# Nanobody mutations against a molybdopterin converting factor subunit

The target was the small subunit of molybdopterin converting factor from unclassified Halobacteriales.

Target sequence: MRWKLFATLAETAGTSKLDVAADSAEPTLREAVDALLVAEPELETQLLDSEGELRSHIHLLCDGEDPFRAADGWETDVAAVDEIALFPPVTGG

Starting nanobody, numbered sequentially: QVQLVESGGGSVQPGESLRLSCQASGRISDNYIMAWYRQAPGKQRELVARISLLGYSDYGDSAWGRFTISRDNTRNTVYLQMTSLNVEDTAVYYCNGLFPPPDDKYIVRSYWGRGTQVTVSS

The two are predicted to dock like this:
């Protein structure tokens, strides 16, 4: 999966773009995000709350579309997704 | 190479409890995510419980309030404590883990156990 990270997320990862290879036959968004977190563990506190849900001020787009609004959320099939983008909140907190 | 071995399955009556264990062995890095899935006959595999790198727990709708996932990182083992079991919990329970190889953290491998049968019947 190709990832695009913005602002503080890019600073934490040390890059704005990275590739995380995973060998899942039927990848869901949950599995793709978990693979990212295994590769970049310092991102977890920035992306997820204590219940494992996406923090409300984080935006996630699969090829420019919000899967939590327009698809199956965490269960969204991402096999055909080219890029997942992650946007943190604006600096101010 | 990582191997996942489930244990603790069996036959129980409605209302009883079971504790499943999944032990990971082989070349294991410190950063991995573990989960329990289940598949009943004629149904799709579904998430039961997931435990994050920081130990946060996430549960599927069918497990919420009745099951507890936990991990022991010193033994690379994940547990599923199941309580108030009913006939609808009858399934094969699979352990799943996401592990990077030690040499390249950007190549993440998904591993599955063989499953352990849980049967709830009166």
């Amino acid at each position: 999966m190709r990832w695009k990270l913005f602002a503080t997320l890019a600073e934490t990862a040390g890059t704005s773009k990275l590739d995380v290879a995973a060998d899942s036959a039927e990848p869901t968004l949950r599995e793709a995000v978990d693979a990212l977190l295994v590769a970049e563990p310092e991102l977890e506190t920035q992306l997820l709350d204590s219940e494992g849900e996406l923090r409300s001020h984080i935006h996630l787009l699969c090829d420019g579309e919000d899967p939590f609004r327009a698809a199956d959320g965490w269960e969204t099939d991402v096999a055909a997704v080219d890029e997942i983008a992650l946007f943190p909140p604006v600096t101010g907190g | 190479q990582v191997q996942l071995v489930e244990s603790g399955g069996g036959s129980v009556q409605p209302g009883e409890s079971l504790r499943l264990s999944c032990q990971a062995s082989g070349r294991i890095s410190d950063n991995y995510i573990m989960a329990w899935y289940r598949q009943a006959p004629g149904k799709q595999r579904e998430l039961v419980a997931r435990i994050s790198l920081l130990g946060y727990s996430d549960y599927g709708d069918s497990a919420w309030g009745r099951f507890t996932i936990s991990r022991d990182n010193t033994r690379n083992t994940v547990y599923l404590q199941m309580t108030s079991l009913n006939v609808e919990d009858t399934a094969v329970y699979y352990c799943n883990g996401l592990f990077p190889p030690p040499d390249d953290k950007y190549i993440v491998r998904s591993y599955w156990g063989r499953g352990t049968q849980v049967t709830v019947s009166s």

All structures and binding effects described here were computed rather than measured.

## Leucine 54 to phenylalanine

My read on leucine 54 to phenylalanine, in CDR2, was a large predicted loss in affinity. Leu54 had rested against target Glu44 and hydrogen-bonded to it through the backbone. The mutant could not be placed reliably on the target, so crowding by the larger ring was only a possible explanation.

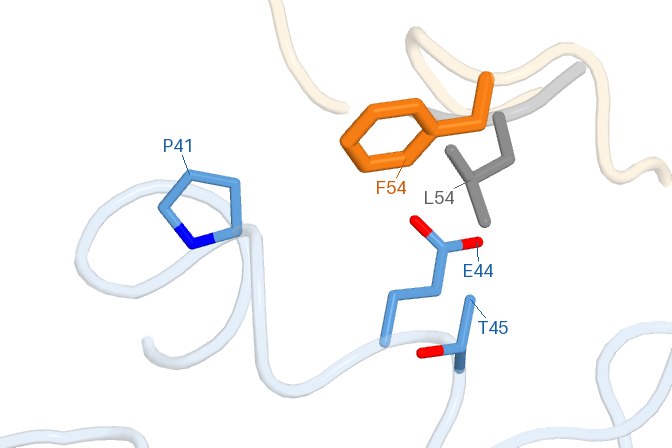
Leucine 54 (gray) to phenylalanine (orange), overlaid on the earlier pose beside target Pro41, Glu44 and Thr45 (blue). Here and below, any dashes link polar atoms that lie close in one sampled model; the text follows the consensus of the predictions, so the two can differ.

## Aspartate 58 and lysine 105 to isoleucine, valine 108 to phenylalanine

Predicted binding after aspartate 58 to isoleucine, lysine 105 to isoleucine and valine 108 to phenylalanine was far worse than that of the running best. Asp58 in CDR2 and Lys105 in CDR3 had formed salt bridges with target Arg30 and Glu40, respectively. Binder Val108 had lain against target Ala35 and Val38. No dependable pose emerged, and lost charge pairing could not be separated from added bulk.

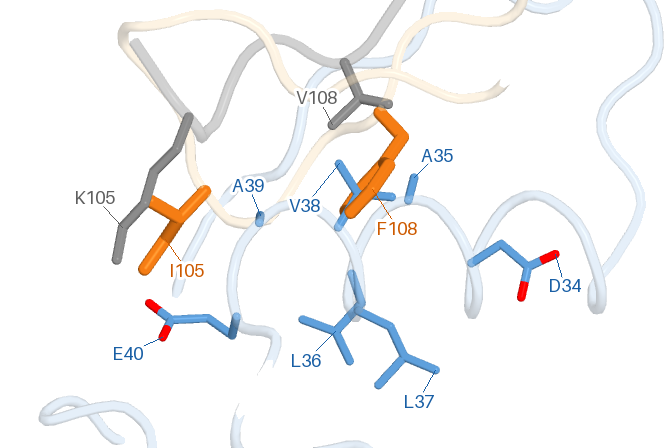
Valine 108 to phenylalanine and lysine 105 to isoleucine, overlaid on the earlier pose along target Asp34 to Glu40.

## Proline 100 to alanine

Proline 100 to alanine, in CDR3, left the nanobody a stronger predicted binder, and it became the running best. Pro100 had leaned on target Val38, which Ala100 only grazed. The contacts did not explain the gain, though removing the ring may have relaxed the loop.

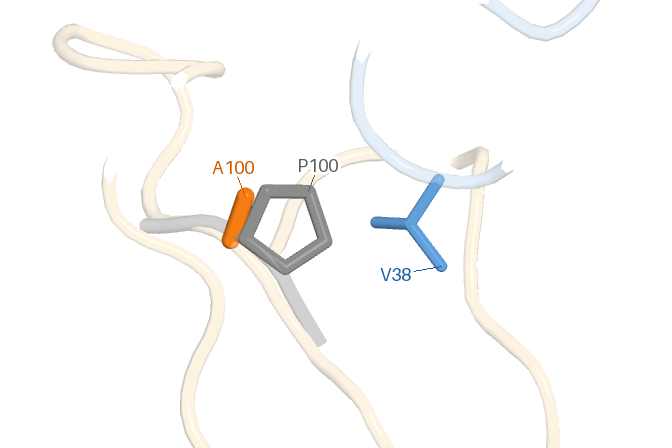
Proline 100 to alanine beside target Val38.

## Leucine 54 to proline

After leucine 54 to proline, the computed affinity was lower. Leucine's packing against target Glu44 dwindled to a faint touch. Proline's shorter reach and constrained backbone probably suited this part of CDR2 less well.

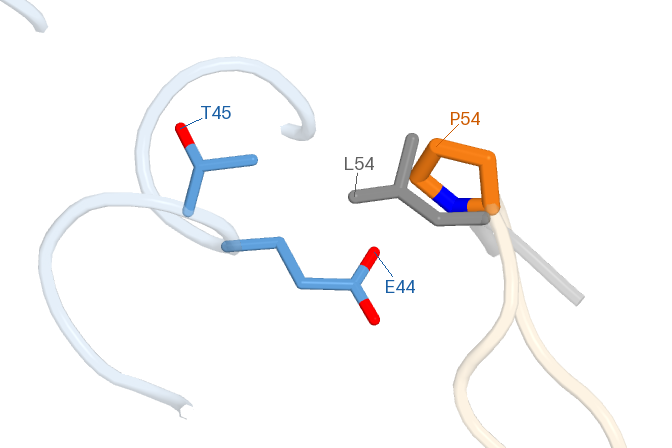
Leucine 54 to proline near target Glu44 and Thr45.

## Asparagine 31 to valine, isoleucine 33 to glutamate, leucine 98 to histidine

I read asparagine 31 to valine, isoleucine 33 to glutamate and leucine 98 to histidine as a large predicted loss. In CDR1, Asn31 had met target Pro41, and Ile33 had covered target Asp34 and Val38. Leu98 in CDR3 had touched target Glu31 and Asp34. Repulsion between the new glutamate and target Asp34 was plausible, but the pose was uncertain and no single mutation could be blamed.

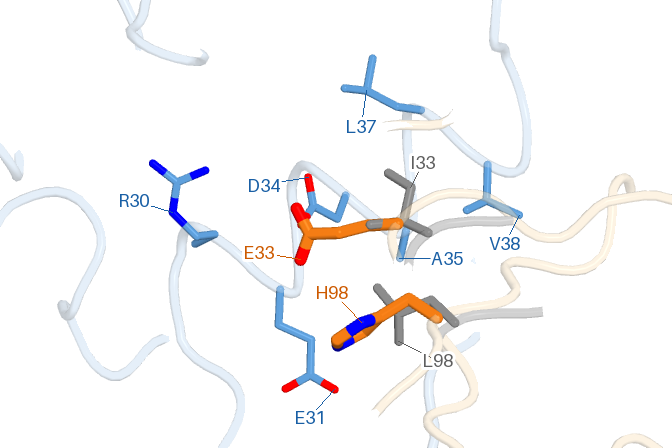
Isoleucine 33 to glutamate and leucine 98 to histidine, overlaid on the earlier pose near target Glu31, Asp34 and Val38.

## Arginine 50 to proline

Modelled binding after arginine 50 to proline, in CDR2, fell far below that of the running best. Arg50 had formed a salt bridge with target Asp34 and lain against target Arg30 despite their like charges. Proline held no lasting contact and may also have distorted the backbone. New packing between binder Tyr56 and target Asp49 did not compensate.

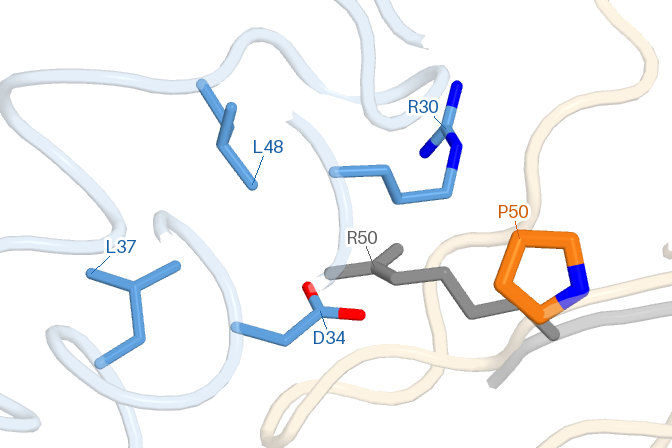
Arginine 50 to proline near target Arg30, Asp34, Leu37 and Leu48.

## Tyrosine 106 to valine

Tyrosine 106 to valine, in CDR3, made the nanobody a weaker predicted binder. Valine kept the backbone hydrogen bond with target Ala21, but lost the packing against target Leu18, Ala39 and Glu40 and the hydrogen bond to Glu40. Binder Lys105 also lost its salt bridge to that glutamate, suggesting that the tyrosine helped organize this patch.

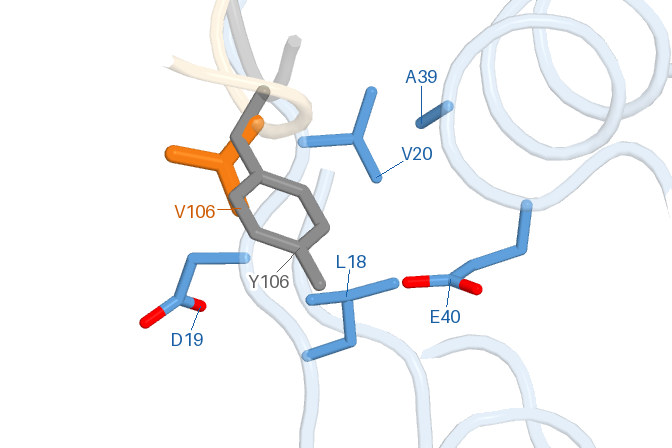
Tyrosine 106 to valine near target Leu18, Ala39 and Glu40.

## Arginine 50 to tyrosine

After arginine 50 to tyrosine, the expected affinity was much lower. Tyrosine still touched target Asp34 and hydrogen-bonded to it, while binder Lys105 gained contact with target Ala39. Together with the proline mutant, this suggested that the salt bridge mattered and that a neutral hydrogen bond was a poor substitute.

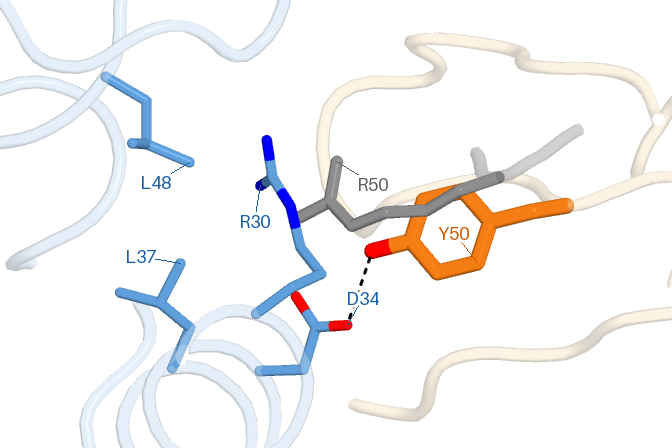
Arginine 50 to tyrosine near target Arg30 and Asp34.

## Aspartate 58 to threonine

My read on aspartate 58 to threonine was a predicted gain in affinity, and it joined Ala100 in the running best. The salt bridge with target Arg30 gave way to a hydrogen bond with the backbone of target Glu51. A neutral hydroxyl may have suited that acidic target loop better than another negative charge.

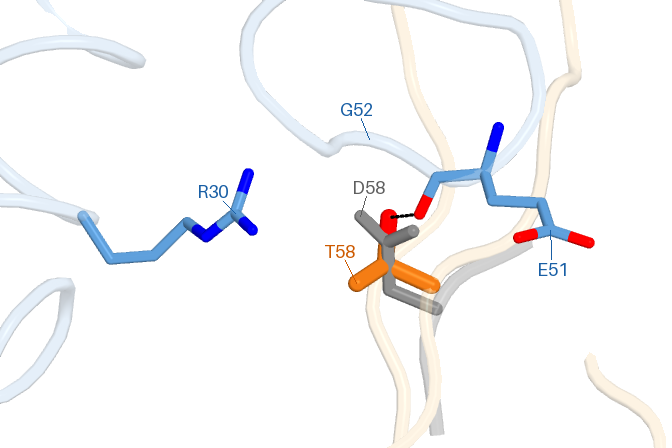
Aspartate 58 to threonine near target Arg30, Glu51 and Gly52.

## Leucine 98 to phenylalanine

Computed binding after leucine 98 to phenylalanine was worse than that of the running best. Leucine had touched target Asp34, and the ring also reached target Glu31 and Ala35. However, binder Tyr106 lost its contact with target Leu18, so the extra bulk may have shifted CDR3.

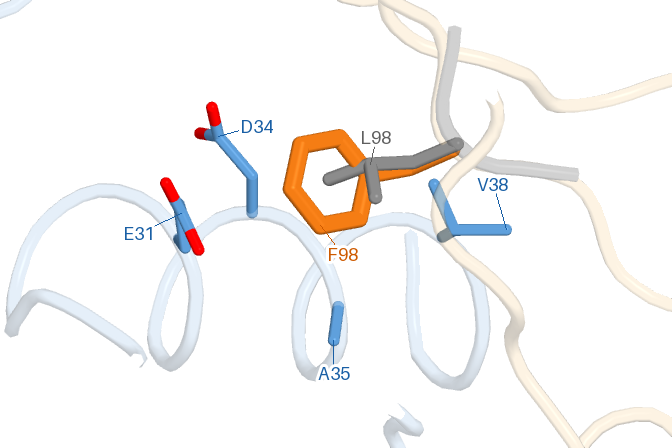
Leucine 98 to phenylalanine near target Glu31, Asp34, Ala35 and Val38.

## Tyrosine 56 to asparagine

Tyrosine 56 to asparagine, in CDR2, left predicted binding about equally good and was not kept. Asparagine preserved the contact with target Ser50 and added a hydrogen bond to target Glu44. Binder Leu54 lost its backbone hydrogen bond to the same glutamate, so the changes may have cancelled.

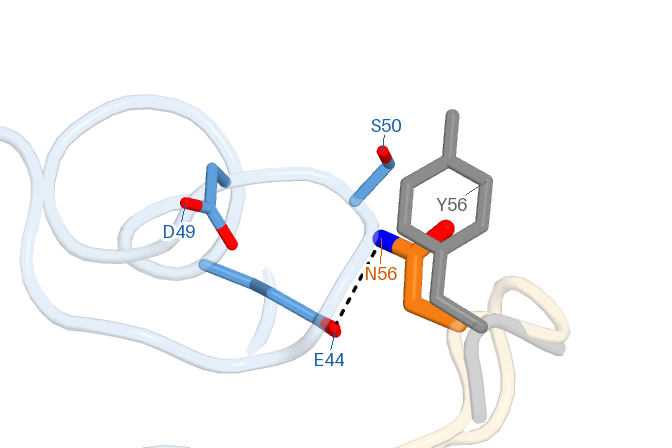
Tyrosine 56 to asparagine near target Glu44, Asp49 and Ser50.

## Leucine 53 to asparagine

After leucine 53 to asparagine, in CDR2, the modelled affinity was about the same, and the running best stood. Leucine had sat against target Leu37 and Pro41, whereas asparagine only brushed target Glu44. That hydrophobic packing apparently contributed little overall.

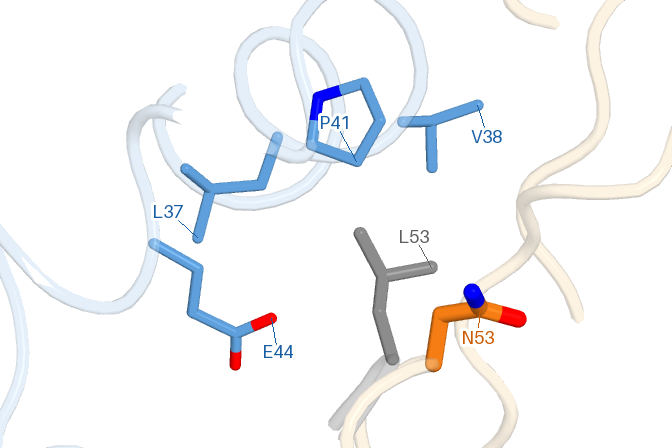
Leucine 53 to asparagine near target Leu37, Pro41 and Glu44.

## Leucine 53 to asparagine, serine 57 and proline 101 to alanine

I read leucine 53 to asparagine, serine 57 to alanine and proline 101 to alanine as a predicted gain, and all were carried forward. Asn53 traded leucine's packing for glancing contact with target Pro41 and Glu44. Both before and after, binder position 57 skimmed target Ser50 and Glu51, and position 101 in CDR3 had no stable contact.

Binder Lys105 gained a hydrogen bond to the backbone of target Ala39, while binder Leu54 lost its backbone bond to target Glu44. Since Asn53 alone had been neutral, the gain probably required one or both alanines, perhaps acting through loop shape.

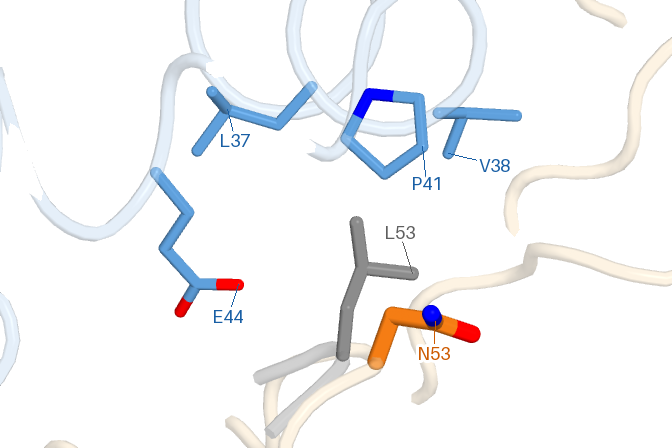
Leucine 53 to asparagine in the combined mutant, near target Leu37, Val38, Pro41 and Glu44.

## Tyrosine 56 to arginine

Predicted binding after tyrosine 56 to arginine was on par with that of the running best, which kept its tyrosine. Both side chains rested on target Ser50, and arginine formed no salt bridge despite the acidic residues nearby.

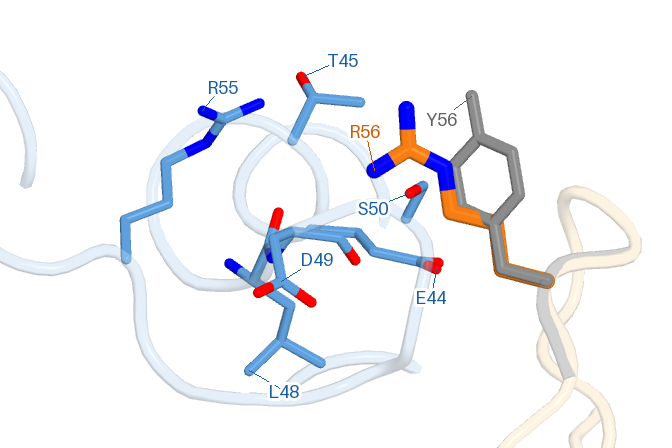
Tyrosine 56 to arginine near target Glu44, Asp49, Ser50 and Arg55.

## Isoleucine 33 to glycine

Isoleucine 33 to glycine left the nanobody a weaker binder in the predictions. Packing against target Asp34 and Val38 shrank to marginal contact with Val38. Binder Tyr56 gained contact with target Glu44, apparently too little to replace the missing hydrophobic side chain.

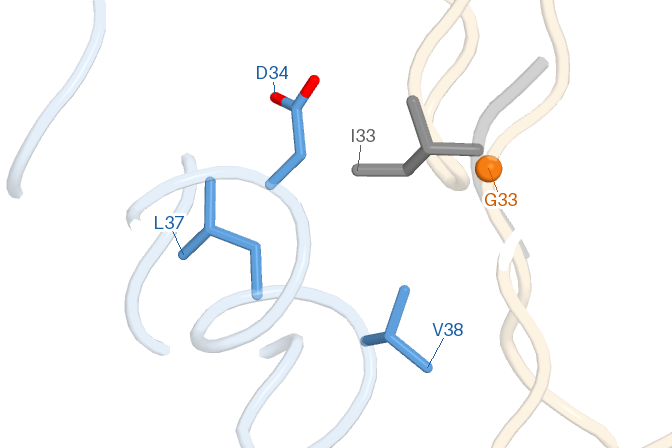
Isoleucine 33 to glycine near target Asp34, Leu37 and Val38.

## Leucine 98 to alanine, valine 108 to tyrosine, serine 110 to glycine

After leucine 98 to alanine, valine 108 to tyrosine and serine 110 to glycine, all in CDR3, the computed affinity was far lower. Leu98 had touched target Asp34, and the Ser110 backbone had hydrogen-bonded to target Asp23. Val108 had fitted among target Val20, Ala35 and Val38 while pairing with the backbone of target Ala21. No trustworthy pose emerged. Both mutants with an aromatic residue at 108 fared badly, hinting at limited room, but neither isolated that mutation.

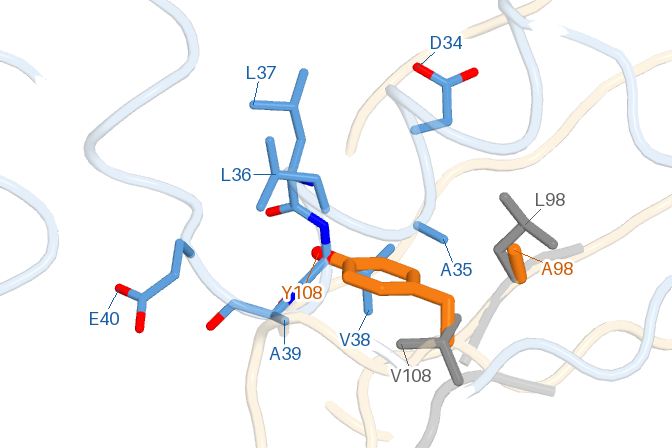
Valine 108 to tyrosine and leucine 98 to alanine, overlaid on the earlier pose along target Asp34 to Glu40.

## The final design and what the predictions favored

The overall best combined leucine 53 to asparagine, serine 57 to alanine, aspartate 58 to threonine, and prolines 100 and 101 to alanine. It was predicted to bind far better than the starting nanobody, with a confidently modelled interface.

Final sequence: QVQLVESGGGSVQPGESLRLSCQASGRISDNYIMAWYRQAPGKQRELVARISNLGYATYGDSAWGRFTISRDNTRNTVYLQMTSLNVEDTAVYYCNGLFAAPDDKYIVRSYWGRGTQVTVSS

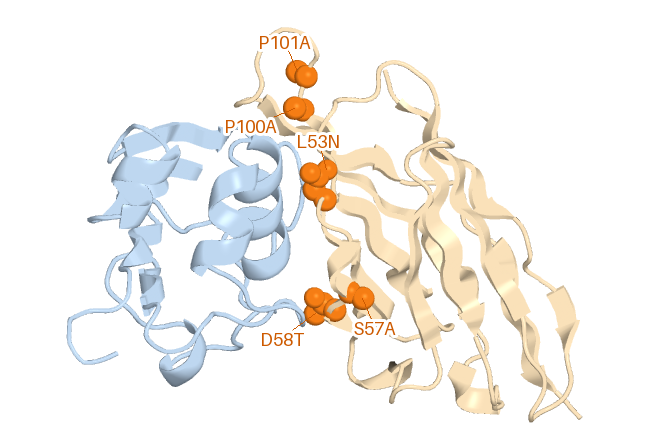
The final complex, with the target pale blue, the binder pale orange and the mutated side chains as orange spheres.

The predictions favored a binder that covered the target helix around Asp34 and Val38 and paired with nearby acidic residues. On the binder, that meant a positive Arg50 for target Asp34, aliphatic Ile33 and Leu98 against the helix, and Leu54 beside target Glu44. In CDR3, aromatic Tyr106 and positive Lys105 engaged target Glu40, while the backbones of Tyr106 and compact Val108 paired with target Ala21.

Threonine was preferred to aspartate at binder position 58, and alanine to proline at 100, while positions 53 and 56 tolerated the polar replacements tried. The predictions disfavored replacing Arg50, shrinking Ile33 or Tyr106, and placing phenylalanine at 54 or 98 or proline at 54. Aromatic residues at 108 were also suspect, though less certainly.